# Nanobody edits against an Acinetobacter DUF3887 protein

The starting design is a 118-residue nanobody that lays CDR3 between a strand and the neighbouring helices of a DUF3887 domain-containing protein from Acinetobacter sp. ANC 3832. All structures and outcomes here are computed predictions, with no binding measured.

Target: MPLSACEKIKDTILNKLEAQIPESSTAQNEKAEQLYHAVIQRDIGNIHTLVGPNIRVELDQKPDVLKAVFEILPNYEAKNPSIVMTMKAIEPPLGKVTKIGYKYDYPNQPILFSVVYKGHDGGDEIVGFWVQPL

Starting design: QVQLVESGGGLVQPGGSLRLSCAASGFTFSDYIMNWYRQVPGQGLEWVTSIDTDGNTLYADSVKGRFTVSRDNPKSTVSLQMNSLKPEDTGVYYCMARLSAFFGIAHWGQGTQVTVSS

Predicted complex (target, then binder):
């Protein structure tokens, strides 16, 4: 079988999302880059300064989660990151959020680095961030 | 290899029921908060429900009393029982696994279509 059904479905979803990407703001993309660099550098102090208070509380309470993130993201920068997803959502307890997915093409495992911003207005307050191996 | 595979979507009449299932593999399922989201045509992504590692549940107001989320840790599955379905429930339903509330590791499924129409 040339491709599994799962792999076909993932490719289809990514292509549809890319075709429907709403604009992200320059401030959002710059802050996501700063957060990405702080994570690959394991700079916990800078991660705290870049994220909202909801995340800071959880970083303090769940240090093993951040260790798991460090195990997925390498400690070096990937070349040519790209935006592959932008979505507006309503998500308790946060309310209105904008989710932006940044694909980092590492040689052995592409990584989706998703950043969640407060509001739908292009603001750069980070209220969530997620890593997913692709 | 991490996978989340949704199933159980389909076409159903208003007032009907569907049960969605999400089969997980490649990670320690019992450590993850499980979530259902939906993409409604012409609208953004909408959170539907969550079930945490202790089994506590939270629902969007639009689905409370109609939808029930459950998890089966031995089988690594999360399910969504959808009753009293309305046309506004139409959309692509995604399963999502996350390690914590606001940051960490997340995995998304590919989605399953639910269509509520006469």
């Amino acid at each position: 079988m040339p491709l599994s059904a799962c792999e076909k479905i993932k490719d289809t979803i990514l292509n549809k999302l890319e075709a429907q990407i709403p604009e992200s703001s320059t401030a959002q993309n710059e802050k996501a880059e700063q957060l990405y660099h702080a994570v690959i550098q394991r700079d916990i102090g800078n991660i705290h300064t870049l994220v909202g208070p909801n995340i800071r509380v959880e970083l303090d309470q769940k240090p093993d989660v951040l260790k798991a993130v460090f195990e997925i993201l390498p400690n070096y920068e990937a070349k040519n990151p790209s935006i592959v997803m932008t979505m507006k959502a309503i998500e308790p307890p946060l309310g209105k959020v904008t989710k932006i997915g940044y694909k980092y093409d590492y040689p052995n495992q592409p990584i989706l680095f998703s950043v969640v911003y407060k509001g739908h207005d292009g603001g750069d307050e980070i209220v969530g961030f997620w890593v997913q191996p692709l | 290899q991490v996978q989340l595979v949704e199933s159980g979507g389909g076409l159903v009449q208003p007032g009907g029921s569907l049960r969605l299932s999400c089969a997980a593999s490649g990670f320690t399922f019992s450590d993850y908060i499980m979530n259902w989201y939906r993409q409604v045509p012409g609208q953004g992504l909408e959170w539907v429900t969550s079930i945490d590692t202790d089994g506590n549940t939270l629902y969007a107001d639009s689905v409370k009393g109609r939808f029930t989320v459950s998890r089966d840790n031995p089988k690594s599955t999360v399910s969504l029982q959808m009753n009293s379905l309305k046309p506004e429930d139409t959309g692509v339903y995604y399963c999502m696994a996350r390690l914590s509330a606001f940051f960490g590791i997340a995995h998304w499924g590919q989605g399953t279509q639910v269509t509520v129409s006469s």

Numbering is sequential along each chain, not an antibody scheme. The nanobody's Phe102, Gly104 and Ala106 pair backbone to backbone with the target strand at Phe129 and Val131, while its Phe103 and Ile105 face the helices. Framework residues Tyr37, Leu45 and Trp47 cover the target's Met87, Glu91 and Pro92.

Each mutant is built on and compared with the template, the best design so far. Edited residues are always the nanobody's, and their contact partners the target's.

## 1. p.Ser100Gly/p.Gly104Pro/p.Ile105Trp

Ser100 touches Val65, Gly104 pairs with the strand, and Ile105 rests on Ala68 and Ile72. Predicted binding is sharply reduced, with no reliable pose. Proline lacks the amide hydrogen used in strand pairing, and tryptophan may crowd the helix.

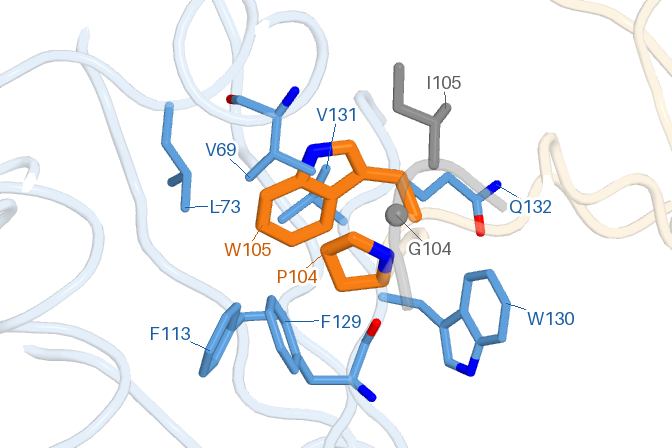
Trp105 and Pro104 overlaid on the template pose near target Val69 and Val131, with old side chains gray, new ones orange and target residues blue. Only one of the repeated predictions is pictured each time, with dashes for its possible hydrogen bonds; the text goes by what most predictions agree on, which may be fewer bonds.

## 2. p.Phe102Ile/p.Gly104Leu/p.Ala106Phe

All three original residues pair with the strand; Phe102 also meets Asn54, Glu58, Pro93 and Leu94, and Ala106 meets Trp130. The mutant is expected to be a much weaker binder and has no dependable placement. Added bulk may keep the backbones apart.

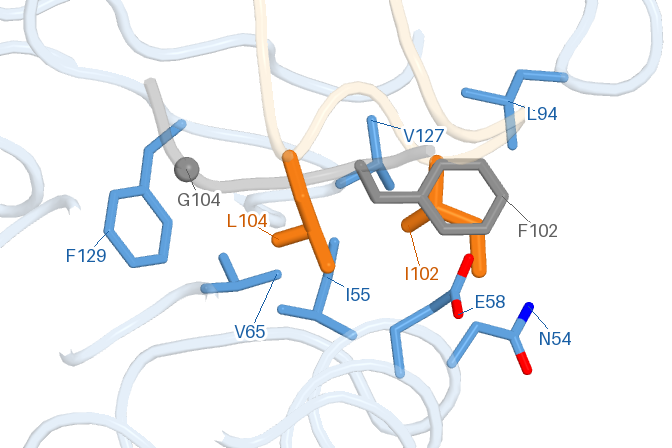
Ile102 and Leu104 with target Asn54, Leu94 and Phe129.

## 3. p.Arg98Trp/p.Leu99Ile/p.Ile105Arg

Arg98 lies against Trp130, Leu99 against Val65, and Ile105 against Ala68 and Ile72. This combination is predicted to bind far more weakly, its pose uncertain. Placing arginine's charge at a nonpolar patch is one plausible cost.

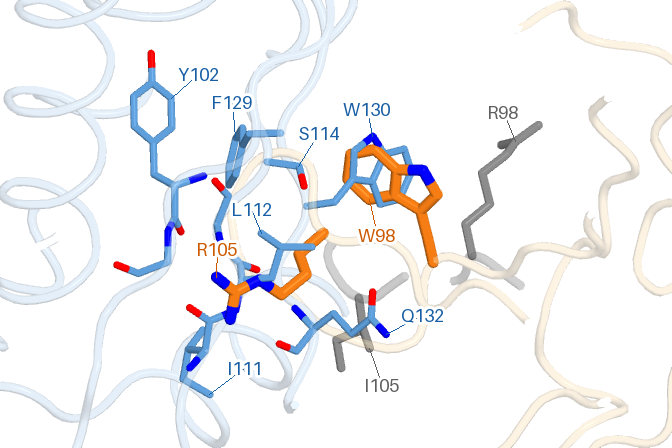
Trp98 and Arg105 overlaid on the template pose near target Phe113 and Trp130.

## 4. p.Arg98Leu/p.Ser100Asp/p.Gly104Leu

Arg98 contacts Trp130, Ser100 contacts Val65, and Gly104 hydrogen-bonds to Phe129 and Val131. Predicted binding is greatly reduced, and no convincing complex forms. Leucine may not fit at 104, and aspartate could repel the target's Glu58.

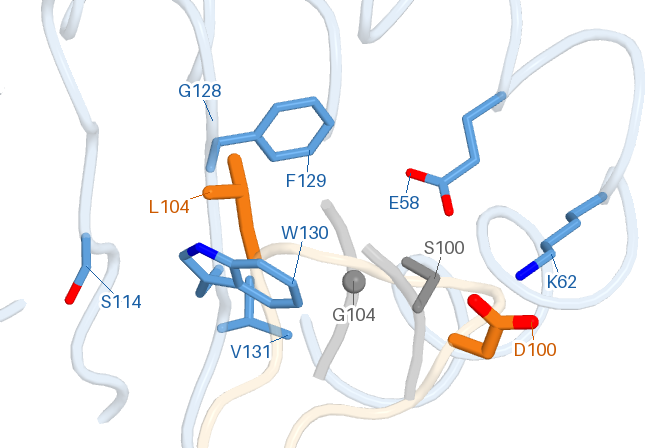
Leu104 and Asp100 overlaid on the template pose near target Glu58 and Phe129.

## 5. p.Leu99Gly/p.Phe103Tyr/p.Gly104Pro

Leu99 touches Val65, and Gly104 holds the strand. Phe103 nestles among Ile55, Glu58, Leu59, Val65, Leu66 and Phe129. A much weaker binder is expected, with its position unresolved. Proline could break the pairing, while tyrosine brings a hydroxyl into a mostly oily pocket.

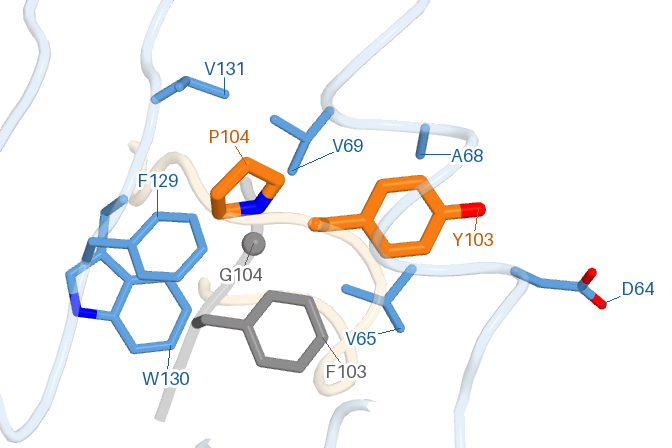
Tyr103 and Pro104 overlaid on the template pose near target Val65 and Phe129.

## 6. p.Arg98Lys

Arg98, at the base of CDR3, leans on Trp130. Predicted binding is improved, and this mutant becomes the template. Lys98 keeps both the contact and the positive charge. Its slimmer tip may fit more easily, though the contacts alone do not explain the gain.

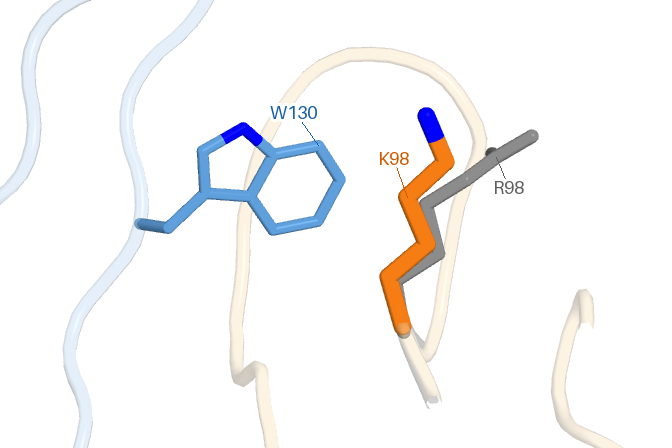
The change from Arg98 to lysine beside target Trp130.

## 7. p.Lys98Glu/p.Phe103Tyr/p.Gly104Asn

Lys98 sits on Trp130, Phe103 fills the pocket between the helices, and Gly104 bonds to the strand. The mutant is predicted to bind much more weakly and cannot be placed reliably. Charge reversal, a buried hydroxyl or crowding at 104 could each contribute.

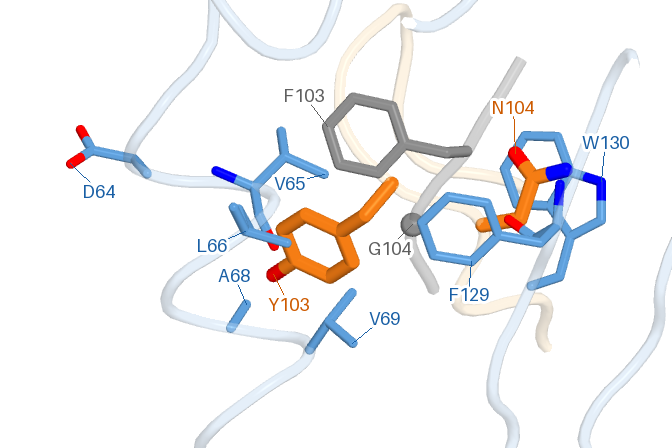
Tyr103 and Asn104 overlaid on the template pose near target Val65 and Phe129.

## 8. p.Lys98Ile/p.Phe102Ile/p.Phe103Gly

Lys98 meets Trp130, Phe102 lies by Asn54 and Leu94, and Phe103 reaches Ile55 and Leu59. Predicted binding is strongly reduced, leaving no trustworthy pose. Losing both rings while adding a flexible glycine may leave the loop poorly shaped.

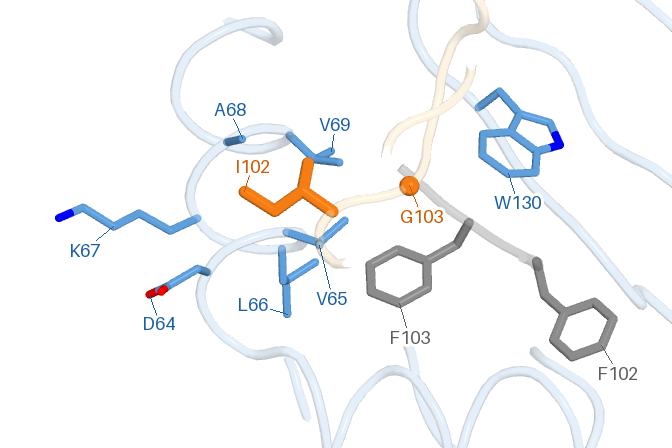
Ile102 and Gly103 overlaid on the template pose near target Val65 and Trp130.

## 9. p.Ala101Pro/p.Phe102Asn/p.Phe103Gly

Ala101 and Phe102 make backbone hydrogen bonds to Glu58, and Phe103 occupies the helical pocket. The result is expected to be a far weaker binder, without a settled pose. Again both rings go, and polar asparagine is probably a poor partner for Leu94.

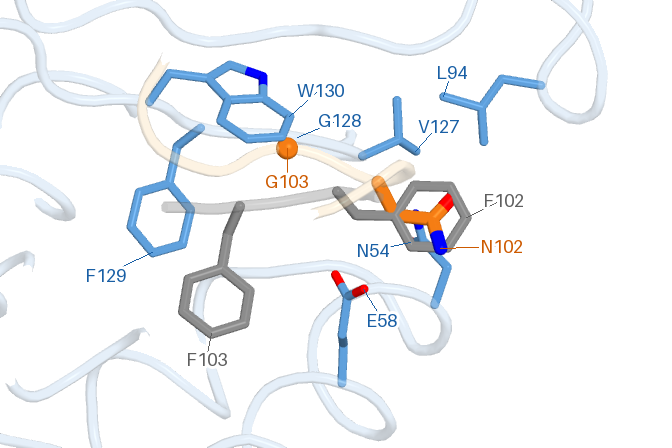
Asn102 and Gly103 overlaid on the template pose near target Glu58 and Leu94.

## 10. p.Leu58Ser/p.Phe102Tyr/p.Gly104Leu

Leu58 in CDR2 grazes Pro92, while Phe102 and Gly104 pair with the strand. Predicted binding is heavily reduced, and the docking is uncertain. Leu104, shared with mutants 2 and 4, is the likeliest cause.

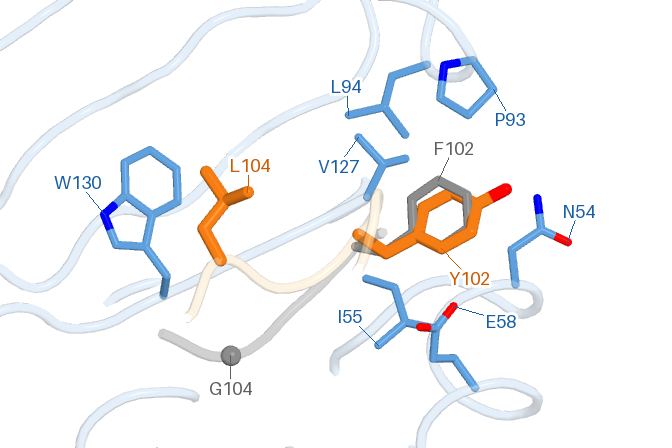
Tyr102 and Leu104 with target Asn54, Leu94 and Trp130.

## 11. p.Phe102Tyr

Phe102 sets its ring against Asn54, Pro93 and Leu94. Predicted binding is essentially unchanged, so the template stays. Tyr102 keeps the backbone bonds and trades packing on Pro93 for packing on Glu58. This tolerance suggests that mutant 10 suffered from its other edits.

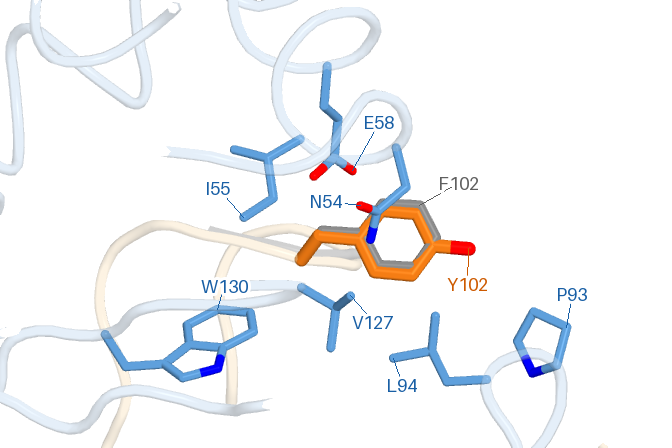
The change from Phe102 to tyrosine near target Asn54, Glu58 and Leu94.

## 12. p.Leu99Met/p.Phe103Leu/p.Ile105Gly

Leu99 and Phe103 both touch Val65, and Ile105 covers Ala68 and Ile72. This mutant is predicted to bind far more weakly, with no credible pose. Glycine at 105 removes a nonpolar contact and may loosen the paired segment, though its effect is not isolated.

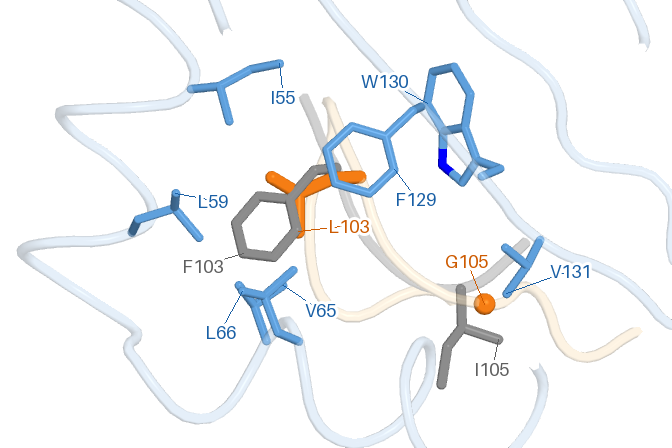
Leu103 and Gly105 with target Leu59, Val65 and Val131.

## 13. p.Ser100Asn/p.Gly104Asn/p.His107Phe

Ser100 meets Val65, Gly104 lies along the strand, and His107 only brushes Gln132. A much weaker binder is expected, and its orientation is unclear. As in mutant 7, asparagine may find no room at 104.

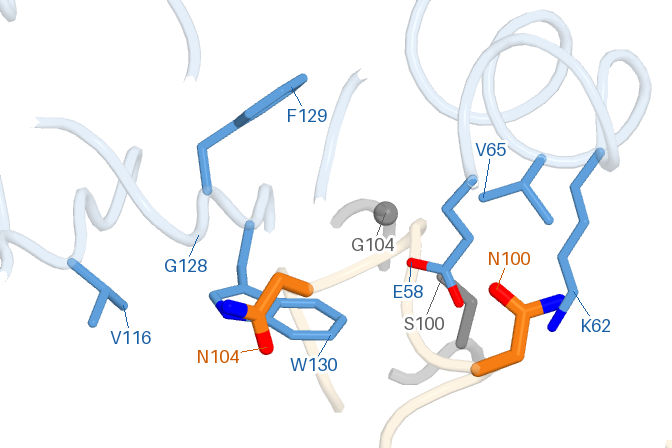
Asn104 and Asn100 overlaid on the template pose near target Glu58 and Phe129.

## 14. p.Leu99Gln/p.Phe102Tyr/p.Ala106Gln

Leu99 touches Val65, Phe102 sits by Asn54 and Leu94, and Ala106 rests on Trp130 while bonding to Val131. The mutant is predicted to bind more tightly, and all three edits enter the template.

Both glutamines keep their predecessors' contacts, Tyr102 sits as in mutant 11, and the nanobody's Ser100 now reaches the target's Lys62. Tyr102 alone made no difference, so the gain probably involves one or both glutamines, which can pack with their stems while keeping their polar tips hydrated.

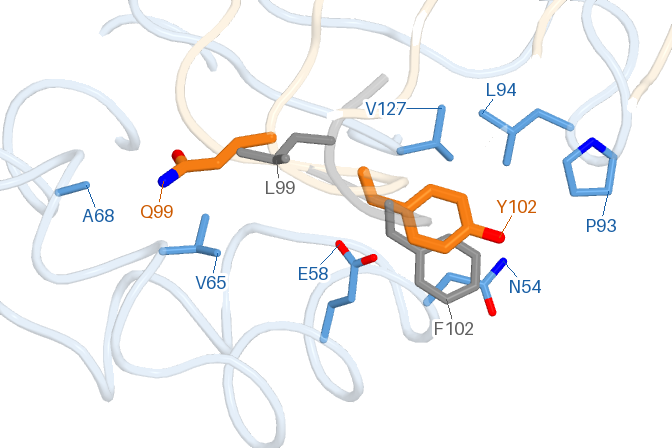
Tyr102 and Gln99 with target Asn54, Val65 and Leu94.

## 15. p.Leu58Tyr/p.Ala101Pro/p.Phe103Ala

Leu58 skims Pro92, Ala101 bonds to Glu58 through its backbone, and Phe103 fills the helical pocket. Predicted binding is improved, making this the new template.

Tyr58 packs against Pro92, and Pro101 gives up the Glu58 bond and rests on Pro93. Ala103 loses the helical packing but still touches Phe129, and its backbone bonds to the target's Glu58 and Trp130. The nanobody's Ser100 leaves Lys62 and gains a backbone bond to Trp130, its Tyr102 reaches Pro93, and its Trp47 reaches Ile90. The loop appears to reseat, exchanging pocket filling for hydrogen bonds and contact with the target's prolines. No single edit can be credited.

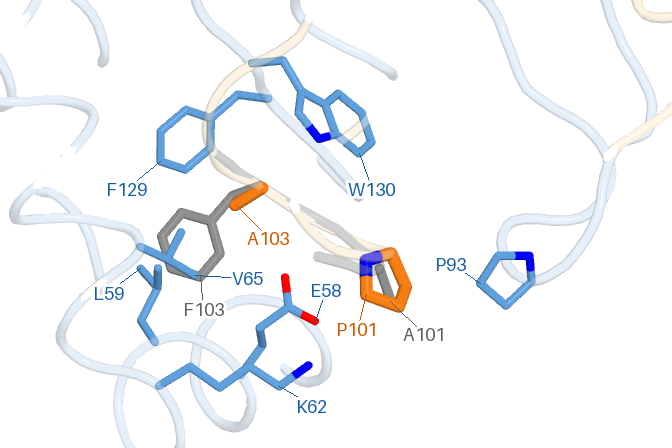
Ala103 and Pro101 with target Glu58, Pro93 and Trp130.

## 16. p.Gly104Pro

Gly104 still hydrogen-bonds to the backbone of Phe129 and Val131. Predicted binding is drastically reduced, no reliable pose remains, and the template is kept. Proline probably disrupts the pairing through its rigid ring and missing amide hydrogen, which could also account for mutants 1 and 5.

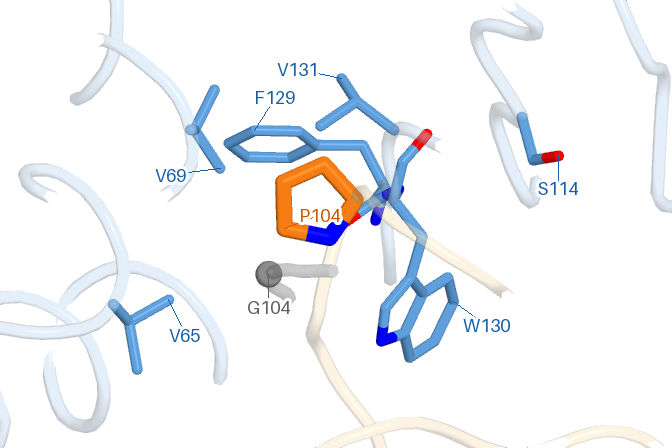
Pro104 overlaid on the template pose near target Phe129 and Val131.

## The final design and what the target wants

Mutant 15 is the best overall. It carries the edits of mutants 6, 14 and 15, has a confidently modelled interface, and is expected to be a much stronger binder than the starting design.

Final design: QVQLVESGGGLVQPGGSLRLSCAASGFTFSDYIMNWYRQVPGQGLEWVTSIDTDGNTYYADSVKGRFTVSRDNPKSTVSLQMNSLKPEDTGVYYCMAKQSPYAGIQHWGQGTQVTVSS

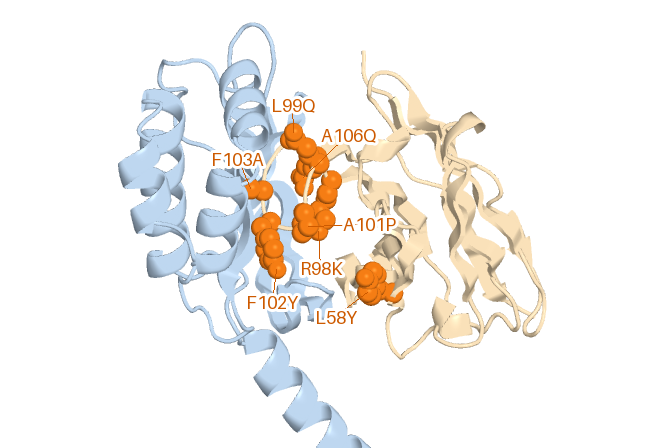
The final complex, with the target pale blue, the nanobody pale orange and side chains that differ from the start as orange spheres.

The predictions favor a CDR3 whose residues 102, 104 and 106 pair with the target strand at Phe129 and Val131. Around that pairing they favor an aromatic ring at 102 against the target's Asn54, Pro93 and Leu94, and isoleucine at 105 against its Ala68, Val69 and Ile72. A large side chain at 103 is optional, since alanine serves alongside Pro101 and Tyr58.

Lysine suits position 98, where it packs on the target's Trp130 and forms a final salt bridge with Glu91, despite the target's like-charged Lys99 nearby. Glutamine fits at 99 and 106, the latter hydrogen-bonding to the target's Ser114. The nanobody's Tyr37, Leu45, Trp47 and Tyr58 supply mostly aromatic cover for the target surface from Met85 to Pro92.

Above all, the predictions favor keeping glycine at 104: every mutant with proline, leucine or asparagine there loses its pose, though only proline is tested alone. With less certainty, because these edits come only in combinations, they also argue against removing the ring at 102 or putting glycine, arginine or tryptophan at 105.